A binder for a helical surface that mixes oily side chains with charged ones has to cover the former without stranding the latter away from water. That was the problem posed by this site on a bacterial protein annotated as a putative addiction module antidote.

Target sequence: MIEEFLNNALEEGNTEDLIGVIGHIAKAKGMSKIANETGMSRPSLYKALSKGSKPQFETIRKVIKALGGNLTVNMRQ

Starting nanobody: QVQLQESGGGLVQAGGSLTLSCAVSGLTSNDYLAGWFRQAPGKEREFVAAIVVPLGVTYYTDSVKGRFTISRDNAKNTVFLQMNSLKPEDTAVYYCAAVTLADYPLSLSPSAFAYWGQGTQVTVSS

Predicted complex (target, then binder):
Amino acid sequence: MIEEFLNNALEEGNTEDLIGVIGHIAKAKGMSKIANETGMSRPSLYKALSKGSKPQFETIRKVIKALGGNLTVNMRQ
Amino acid sequence: QVQLQESGGGLVQAGGSLTLSCAVSGLTSNDYLAGWFRQAPGKEREFVAAIVVPLGVTYYTDSVKGRFTISRDNAKNTVFLQMNSLKPEDTAVYYCAAVTLADYPLSLSPSAFAYWGQGTQVTVSS
């Protein structure tokens, strides 16, 4: 369901919009918690998740996992 | 106390348009997911559209893409669903729903949403 929500955004949506949504969720749940779980400083995390940033994929993967989410790959047929 | 109040439902001919409104009050956060669900008689409540507030990113179920538009009036905490090219299959009770981003479990299922309106009937005749 929501894994599919985030996955659909990656597949069909704008990547900057996805980063923005993840950033707003991370702020709402607690940036200190997410920074701790991802091994990033809070300033680095805020910068990586700001609009217009281009964070490494590993950063996004760690943040989504810290938020309780899961990334899966569905192969097109 | 959080309250969601829908309006704008009614009877419309196939091919017609309606705009639903949802007034959102009492939320303690400006960061929330708002959405629309619908339920036809004898069917489960299904996701229609959602918008991330205040960011404005939107999502739609496949059957309404290109026909429905979700939007928000930032000044009045009102969420809108513009429904165009309506089909008899769109007939349902439409519910507004919301959840703060702090409490959001990353799901579009009805159980992910903490607050619900009472629903507004949309009937599309052929």
């Amino acid at each position: 369901m929501i894994e599919e929500f985030l996955n659909n955004a990656l597949e069909e949506g704008n990547t900057e919009d996805l980063i923005g949504v993840i950033g707003h969720i991370a702020k709402a749940k607690g940036m200190s918690k997410i920074a701790n779980e991802t091994g990033m400083s809070r300033p680095s995390l805020y910068k990586a998740l700001s609009k217009g940033s281009k964070p490494q994929f590993e950063t996004i993967r760690k943040v989504i996992k810290a938020l309780g989410g899961n990334l899966t790959v569905n192969m097109r047929q | 106390q959080v309250q969601l109040q829908e309006s704008g439902g009614g009877l419309v001919q196939a091919g017609g348009s309606l705009t639903l409104s949802c007034a959102v009050s009492g939320l303690t956060s400006n960061d929330y997911l708002a959405g629309w669900f619908r339920q036809a008689p004898g069917k489960e409540r299904e996701f229609v559209a959602a918008i991330v507030v205040p960011l404005g990113v939107t999502y739609y179920t496949d059957s309404v893409k290109g026909r429905f538009t979700i939007s928000r009036d930032n000044a009045k905490n009102t969420v809108f669903l513009q429904m165009n090219s309506l089909k008899p299959e769109d007939t349902a009770v439409y519910y507004c729903a919301a959840v703060t981003l702090a409490d959001y479990p990353l799901s579009l299922s009805p159980s992910a949403f903490a607050y619900w309106g009472q629903g507004t009937q949309v009937t599309v005749s052929s």

All structures here, and every gain, loss or tie, were computed rather than measured. Residues are numbered sequentially along each chain, without an antibody numbering scheme.

In the starting model, the binder's CDR2 lay against target Phe5, Val21 and His24, while CDR3 reached target Ile2, Phe5, Ile25, Lys29 and Leu67. Each mutant was made from, and compared with, the best design up to that point, called the template.

## Mutant 1: Y104F and L106M

Following Y104F and L106M in CDR3, predicted binding was essentially unaltered. Binder Phe104 kept target Ile25 and added Ile2, but lost the backbone hydrogen bond to Lys29. Binder Met106 gave up target Ile25 and Leu67, and its backbone bond moved from Ile2 to Met1. These still-nonpolar side chains rearranged the interface without evident benefit, and the template stayed.

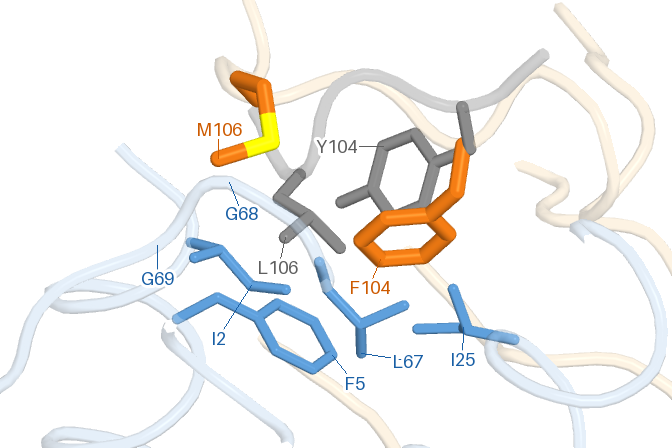
L106M and Y104F, with old side chains in gray, new ones in orange and target residues, including Ile2, Phe5, Ile25 and Leu67, in blue. In every panel, a dashed line is a polar contact in that particular model; the text goes by what most predictions agree on, which may be fewer bonds.

## Mutant 2: S109I

With S109I in CDR3, the modelled association seemed to hold. Binder Ser109 had only grazed target Met1, whereas isoleucine settled against it. Meanwhile, the salt bridge from binder framework Lys65 to target Glu12 disappeared, possibly offsetting the new contact. The edit was not kept.

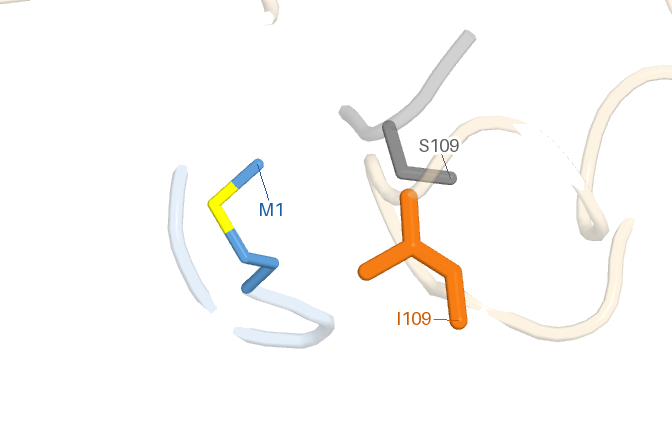
S109I beside target Met1.

## Mutant 3: Y59I and L108I

Against the template, Y59I in CDR2 and L108I in CDR3 likely tied on predicted binding. Both binder positions still touched target Phe5, with Ile59 trading target Ala9 for Asn8 and Ile108 adding Glu4. Aliphatic side chains apparently sufficed around that ring, but neither edit was retained.

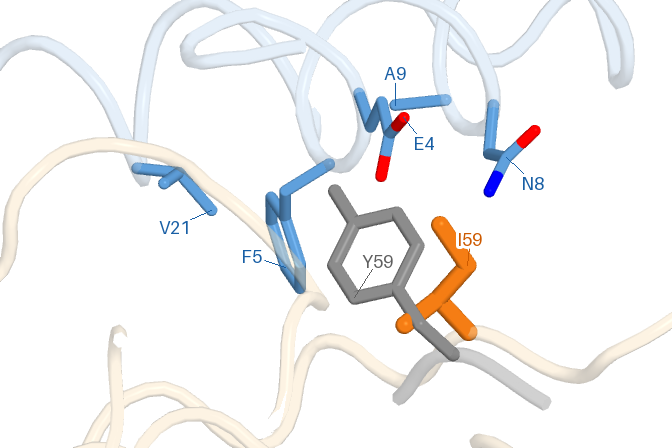
Y59I with target Glu4, Phe5, Asn8, Ala9 and Val21.

## Mutant 4: D31E and V57L

Following D31E in CDR1 and V57L in CDR2, predicted binding was reduced. In the template, binder Asp31 brushed target His24, and binder Val57 rested on target Asp17 and Val21. The mutant could not be placed reliably on the target, so no contacts explained the loss, and neither lengthened side chain could be blamed alone. Both were dropped.

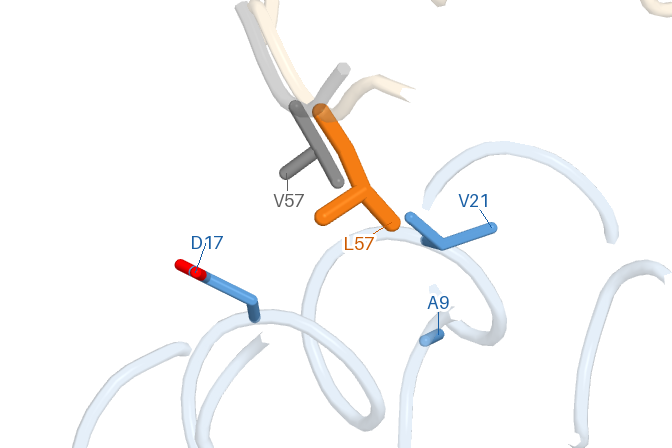
V57L with target Ala9, Asp17 and Val21.

## Mutant 5: V52F

With V52F in CDR2, the modelled association seemed to improve. Binder Val52 had reached only target Val21, while phenylalanine spanned Val21, His24 and Ile25. The ring probably filled space that valine left open, shielding more of this largely nonpolar helix face from water. This mutant became the template.

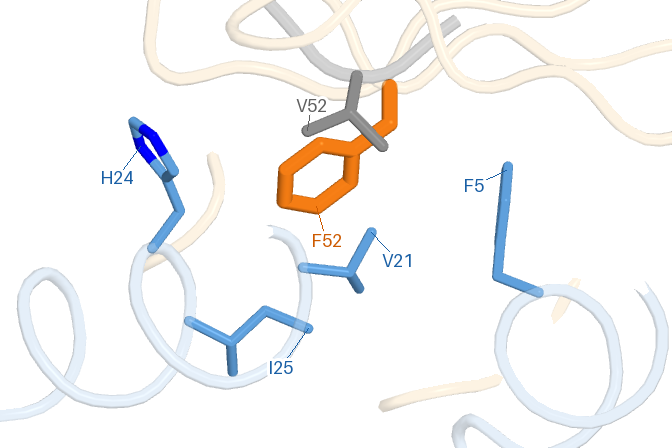
V52F among target Phe5, Val21, His24 and Ile25.

## Mutant 6: P105G

Against the template, P105G in CDR3 likely won on predicted binding. Binder Pro105 had made only glancing contact with target Met1, and glycine was just as marginal near target Ile2 and Gly68. Direct contacts therefore did not explain the gain, though removing proline's ring may have let the loop settle more comfortably. The edit joined Phe52 in the template.

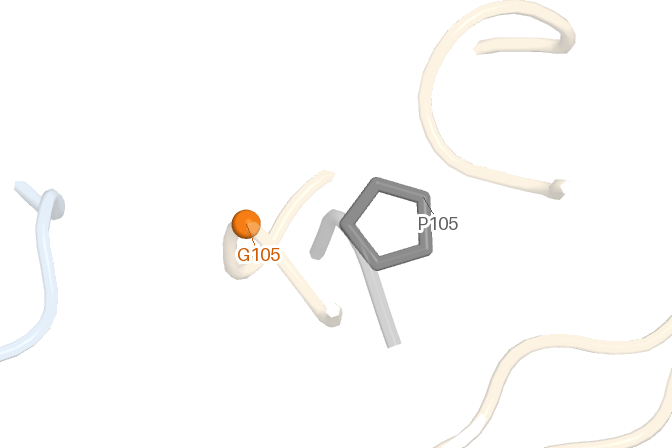
P105G, with no target residue close enough to be drawn.

## Mutant 7: Y104V

Following Y104V, predicted binding was about the same, although the pose shifted. Binder Val104 kept target Ile25 and the backbone bond to Lys29, exchanging Phe5 for Met1 and Ile2. Binder Ala50 and Val57 picked up target Phe5, but binder Leu108 lost it, and binder Leu106 left target Leu67. Gains and losses apparently balanced, and the template kept tyrosine.

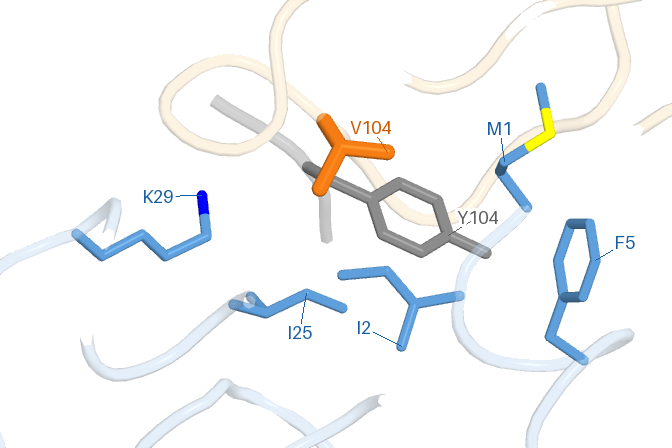
Y104V with target Met1, Ile2, Phe5, Ile25 and Lys29.

## Mutant 8: D103N

With D103N in CDR3, the modelled association seemed to hold steady. Both aspartate and asparagine sat at the fringe of target Lys29, suggesting that the binder's negative charge there contributed little. The template was unchanged.

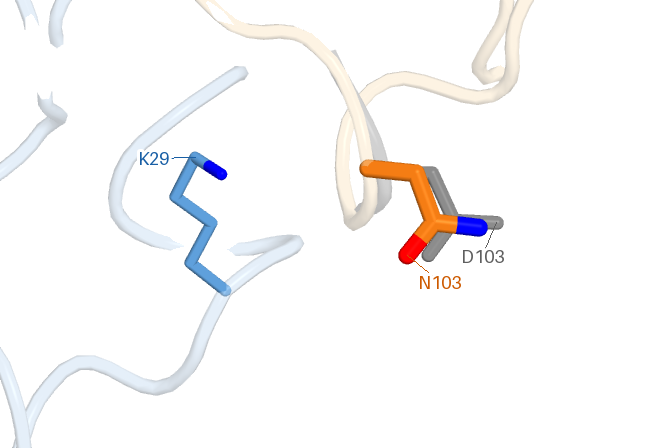
D103N near target Lys29.

## Mutant 9: G105E

Against the template, G105E likely tied on predicted binding. Glutamate made no lasting target contact in place of glycine's faint ones. Elsewhere, target Glu11 formed a salt bridge with binder Lys65 but also approached the like-charged binder Asp62. The tie suggested that the earlier gain at 105 came from losing proline more than from glycine itself. Glycine stayed.

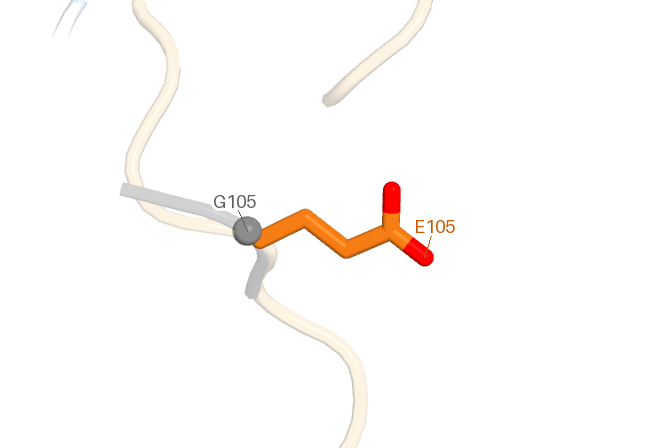
G105E, with no target residue near enough to appear.

## Mutant 10: L55D and Y59W

Following L55D and Y59W in CDR2, computed binding was weakened. Binder Asp55 hydrogen-bonded to target His24 but gave up leucine's cover of Gly20, Val21 and His24. Binder Trp59 added target Val21 and a bond to the Phe5 backbone, while binder Leu33, Phe52 and Tyr104 all lost that phenylalanine. Either a charge on a nonpolar patch or crowding by tryptophan could have been responsible. Both edits were discarded.

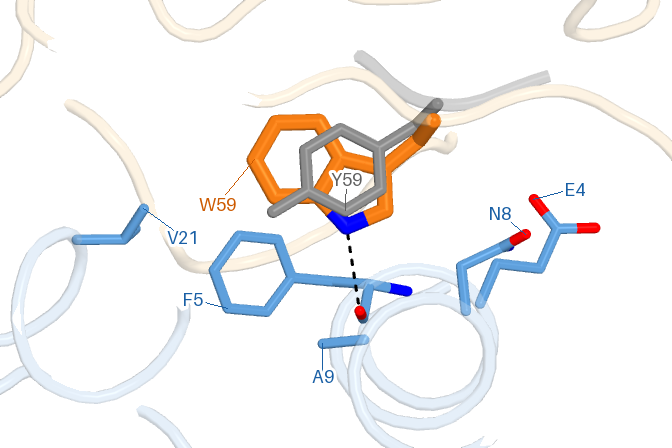
Y59W with target Glu4, Phe5, Asn8, Ala9 and Val21.

## Mutant 11: D31Y

With D31Y, the modelled association seemed to deteriorate. Tyrosine leaned on target His24, which aspartate had hardly reached, but binder Leu33 lost target Phe5. Extra contact at the rim may have come at the expense of a more central one. The template kept aspartate.

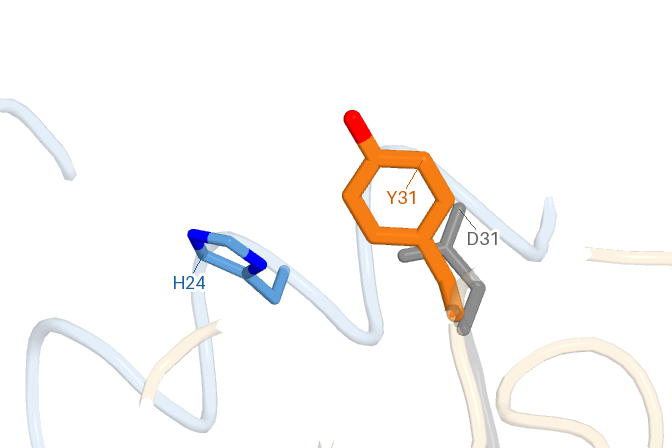
D31Y beside target His24.

## Mutant 12: L55I

Against the template, L55I likely made no difference to predicted binding. Isoleucine covered target Gly20, Val21 and His24 just as leucine had, so this patch seemed indifferent to where a nonpolar side chain branched. Leucine remained.

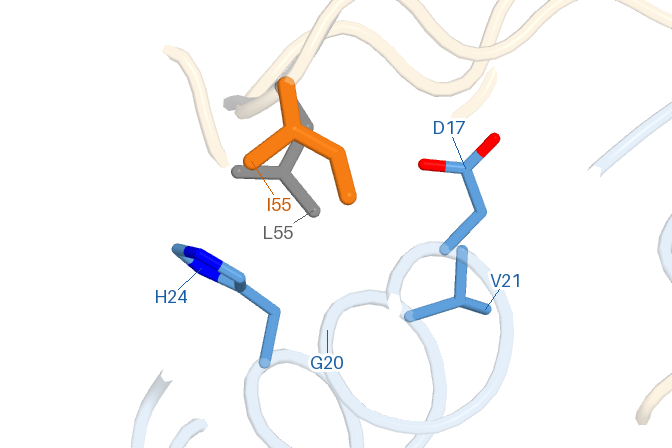
L55I with target Asp17, Gly20, Val21 and His24.

## Mutant 13: L33A and L108I

Following L33A in CDR1 and L108I, predicted binding fell. Both binder positions lost target Phe5, with Ile108 keeping only Glu4. Binder Ala50 gained Phe5, but binder Tyr104 lost target Ile25 and its bond to Lys29. Shortening Leu33 plausibly left a gap, though the effects of the two edits could not be separated. Neither was carried forward.

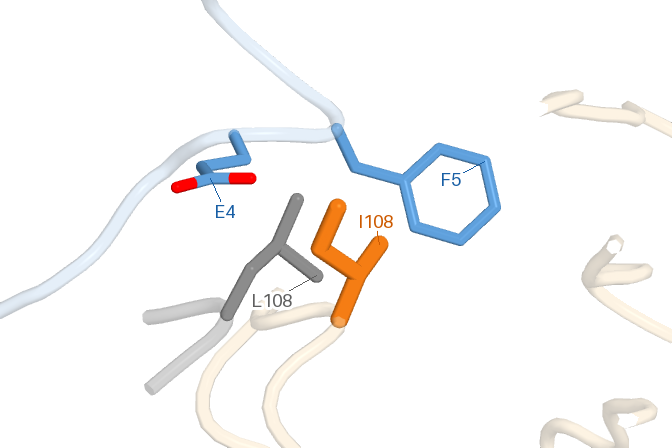
L108I with target Glu4 and Phe5.

## Mutant 14: Y104D

With Y104D, the modelled association seemed to worsen. Aspartate formed a salt bridge with target Lys29 but abandoned Phe5 and Ile25, and binder Ala102 lost target Ala28 and its own backbone bond to Lys29. Since phenylalanine and valine had been tolerated at 104, nonpolar cover probably mattered more than an ion pair. The edit was rejected.

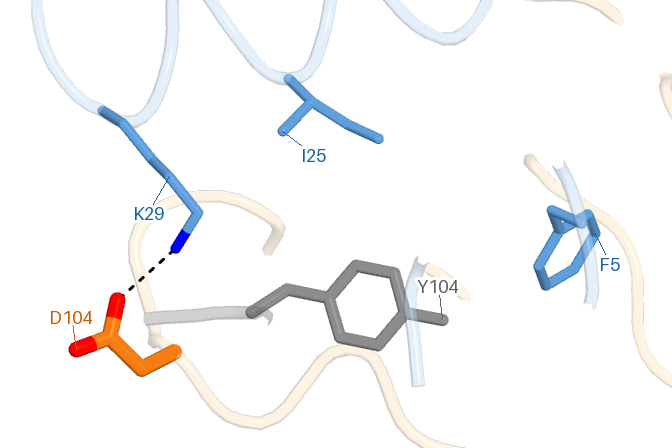
Y104D with target Phe5, Ile25 and Lys29.

## Mutant 15: Y104V and L108I

Against the template, Y104V with L108I likely won on predicted binding, and by a wide margin. Binder Val104 again touched target Met1, Ile2 and Ile25 and kept its backbone bond to Lys29. Binder Ile108 moved from target Phe5 to Met1 and added a backbone hydrogen bond to Glu4, while binder Ala50 and Val57 took up Phe5.

Y104V alone had tied on this template, and L108I had brought no gain with other partners. The two branched side chains therefore seemed to cooperate, perhaps by seating CDR3 around the target's N-terminus. Both entered the template.

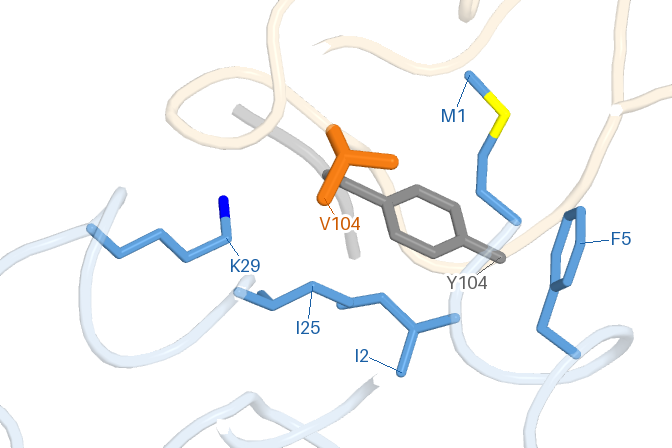
Y104V amid target Met1, Ile2, Phe5, Ile25 and Lys29.

## Mutant 16: A112N and A114H

Following A112N and A114H in CDR3, predicted binding was largely unaltered. Binder Asn112 touched target Met1 as alanine had, and position 114 still made no stable contact. Binder Ser107 swapped a hydrogen bond to target Glu3 for a backbone bond with Met1, apparently an even trade. The template stood.

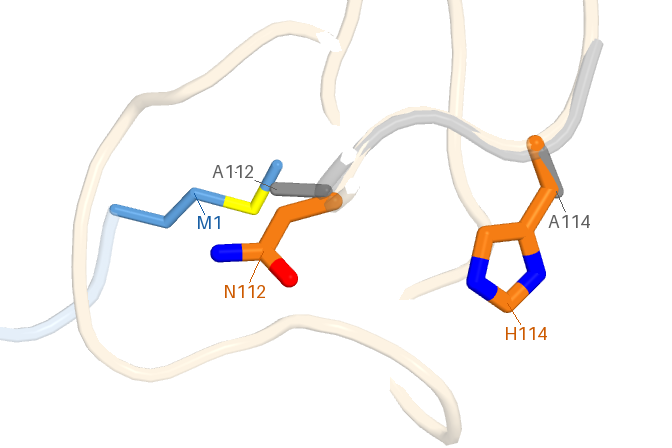
A112N and A114H with target Met1.

## Mutant 17: A112N

With A112N alone, the modelled association again seemed to hold. The contact with target Met1 persisted and binder Ser107 made the same swap, suggesting that His114 had contributed little. Alanine was retained.

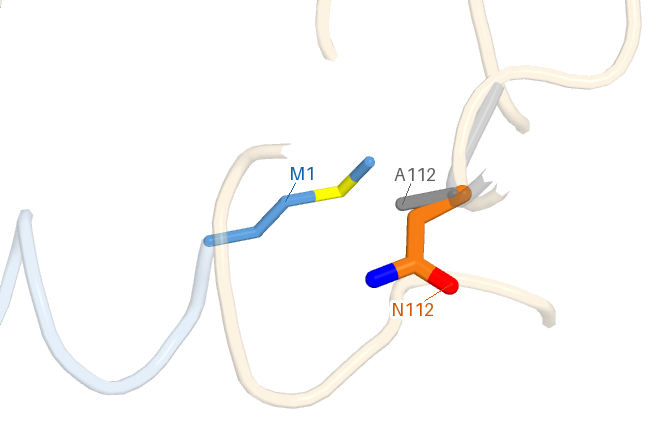
A112N beside target Met1.

## Mutant 18: L101F

Against the template, L101F in CDR3 likely lost on predicted binding. Phenylalanine met target His24 just as leucine had, and the other changes were added contacts, including binder Val57 with target Val21. The contacts did not account for the decline, though the rigid ring may have fitted less well. Leucine was kept.

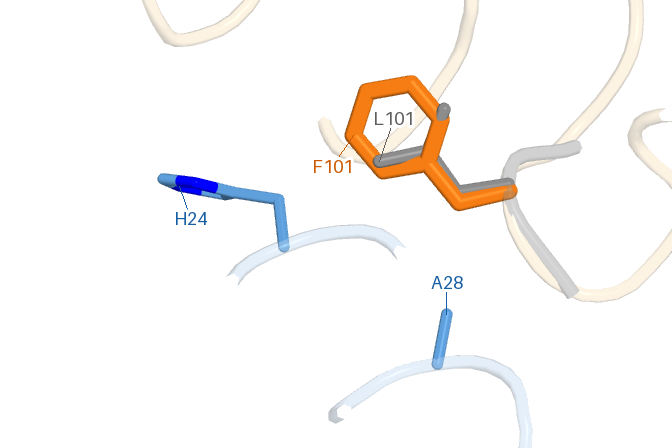
L101F with target His24 and Ala28.

## Mutant 19: F113Y

Following F113Y in CDR3, predicted binding was sharply reduced. Tyrosine still touched target Met1, but binder Val99 and Val104 no longer did. Binder Leu106 gained side-chain contact with target Ile2 yet lost its backbone bond to it. The added hydroxyl probably disrupted a snug, nonpolar pocket around the methionine, and the edit was dropped.

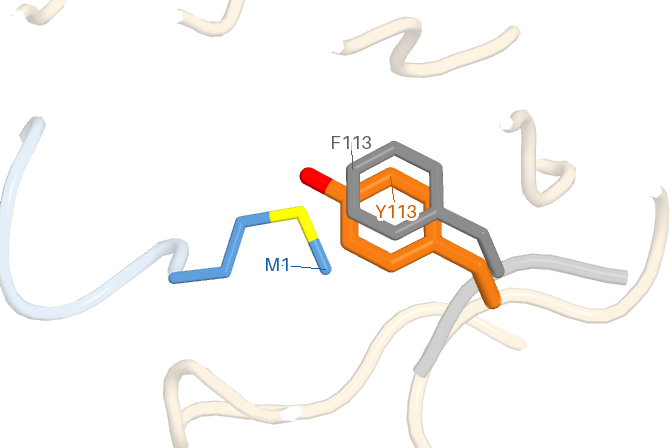
F113Y beside target Met1.

## The resulting design

The best design was mutant 15, carrying V52F, Y104V, P105G and L108I. It had a confidently modelled interface and was predicted to bind far better than the starting nanobody.

Final sequence: QVQLQESGGGLVQAGGSLTLSCAVSGLTSNDYLAGWFRQAPGKEREFVAAIFVPLGVTYYTDSVKGRFTISRDNAKNTVFLQMNSLKPEDTAVYYCAAVTLADVGLSISPSAFAYWGQGTQVTVSS

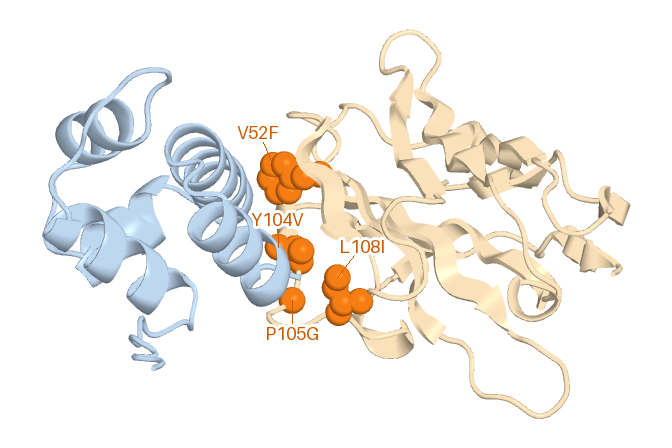
The whole final complex, with the target in pale blue, the binder in pale orange and side chains that differ from the start as orange spheres.

## What this target wanted

The predictions favored a nonpolar enclosure for target Met1, built from binder Leu33, Val99, Val104, Ile108, Ala112 and Phe113, with valine at 104 and isoleucine at 108 supplied together. Beside it, binder residues 105 to 108 hydrogen-bonded to the target's first four residues, largely through the backbone, and glycine or glutamate served better than proline at 105.

Target Phe5 was surrounded by binder Leu33, Ala50, Phe52, Val57 and Tyr59. On the helix bearing target Val21, His24 and Ile25, the models favored an aromatic ring at binder position 52 and leucine at 101, and accepted leucine or isoleucine at 55. Target Lys29 was held by the backbone of binder residues 102 and 104, with no evident need for an opposing charge.

The predictions argued most strongly against a hydroxyl on binder Phe113, and also against aspartate at 104 and aromatic rings at 31 or 101. The pairs D31E with V57L, L55D with Y59W, and L33A with L108I were disfavored too. Overall, the models favored closely fitted nonpolar side chains and backbone hydrogen bonds over added charge or bulk at the rim.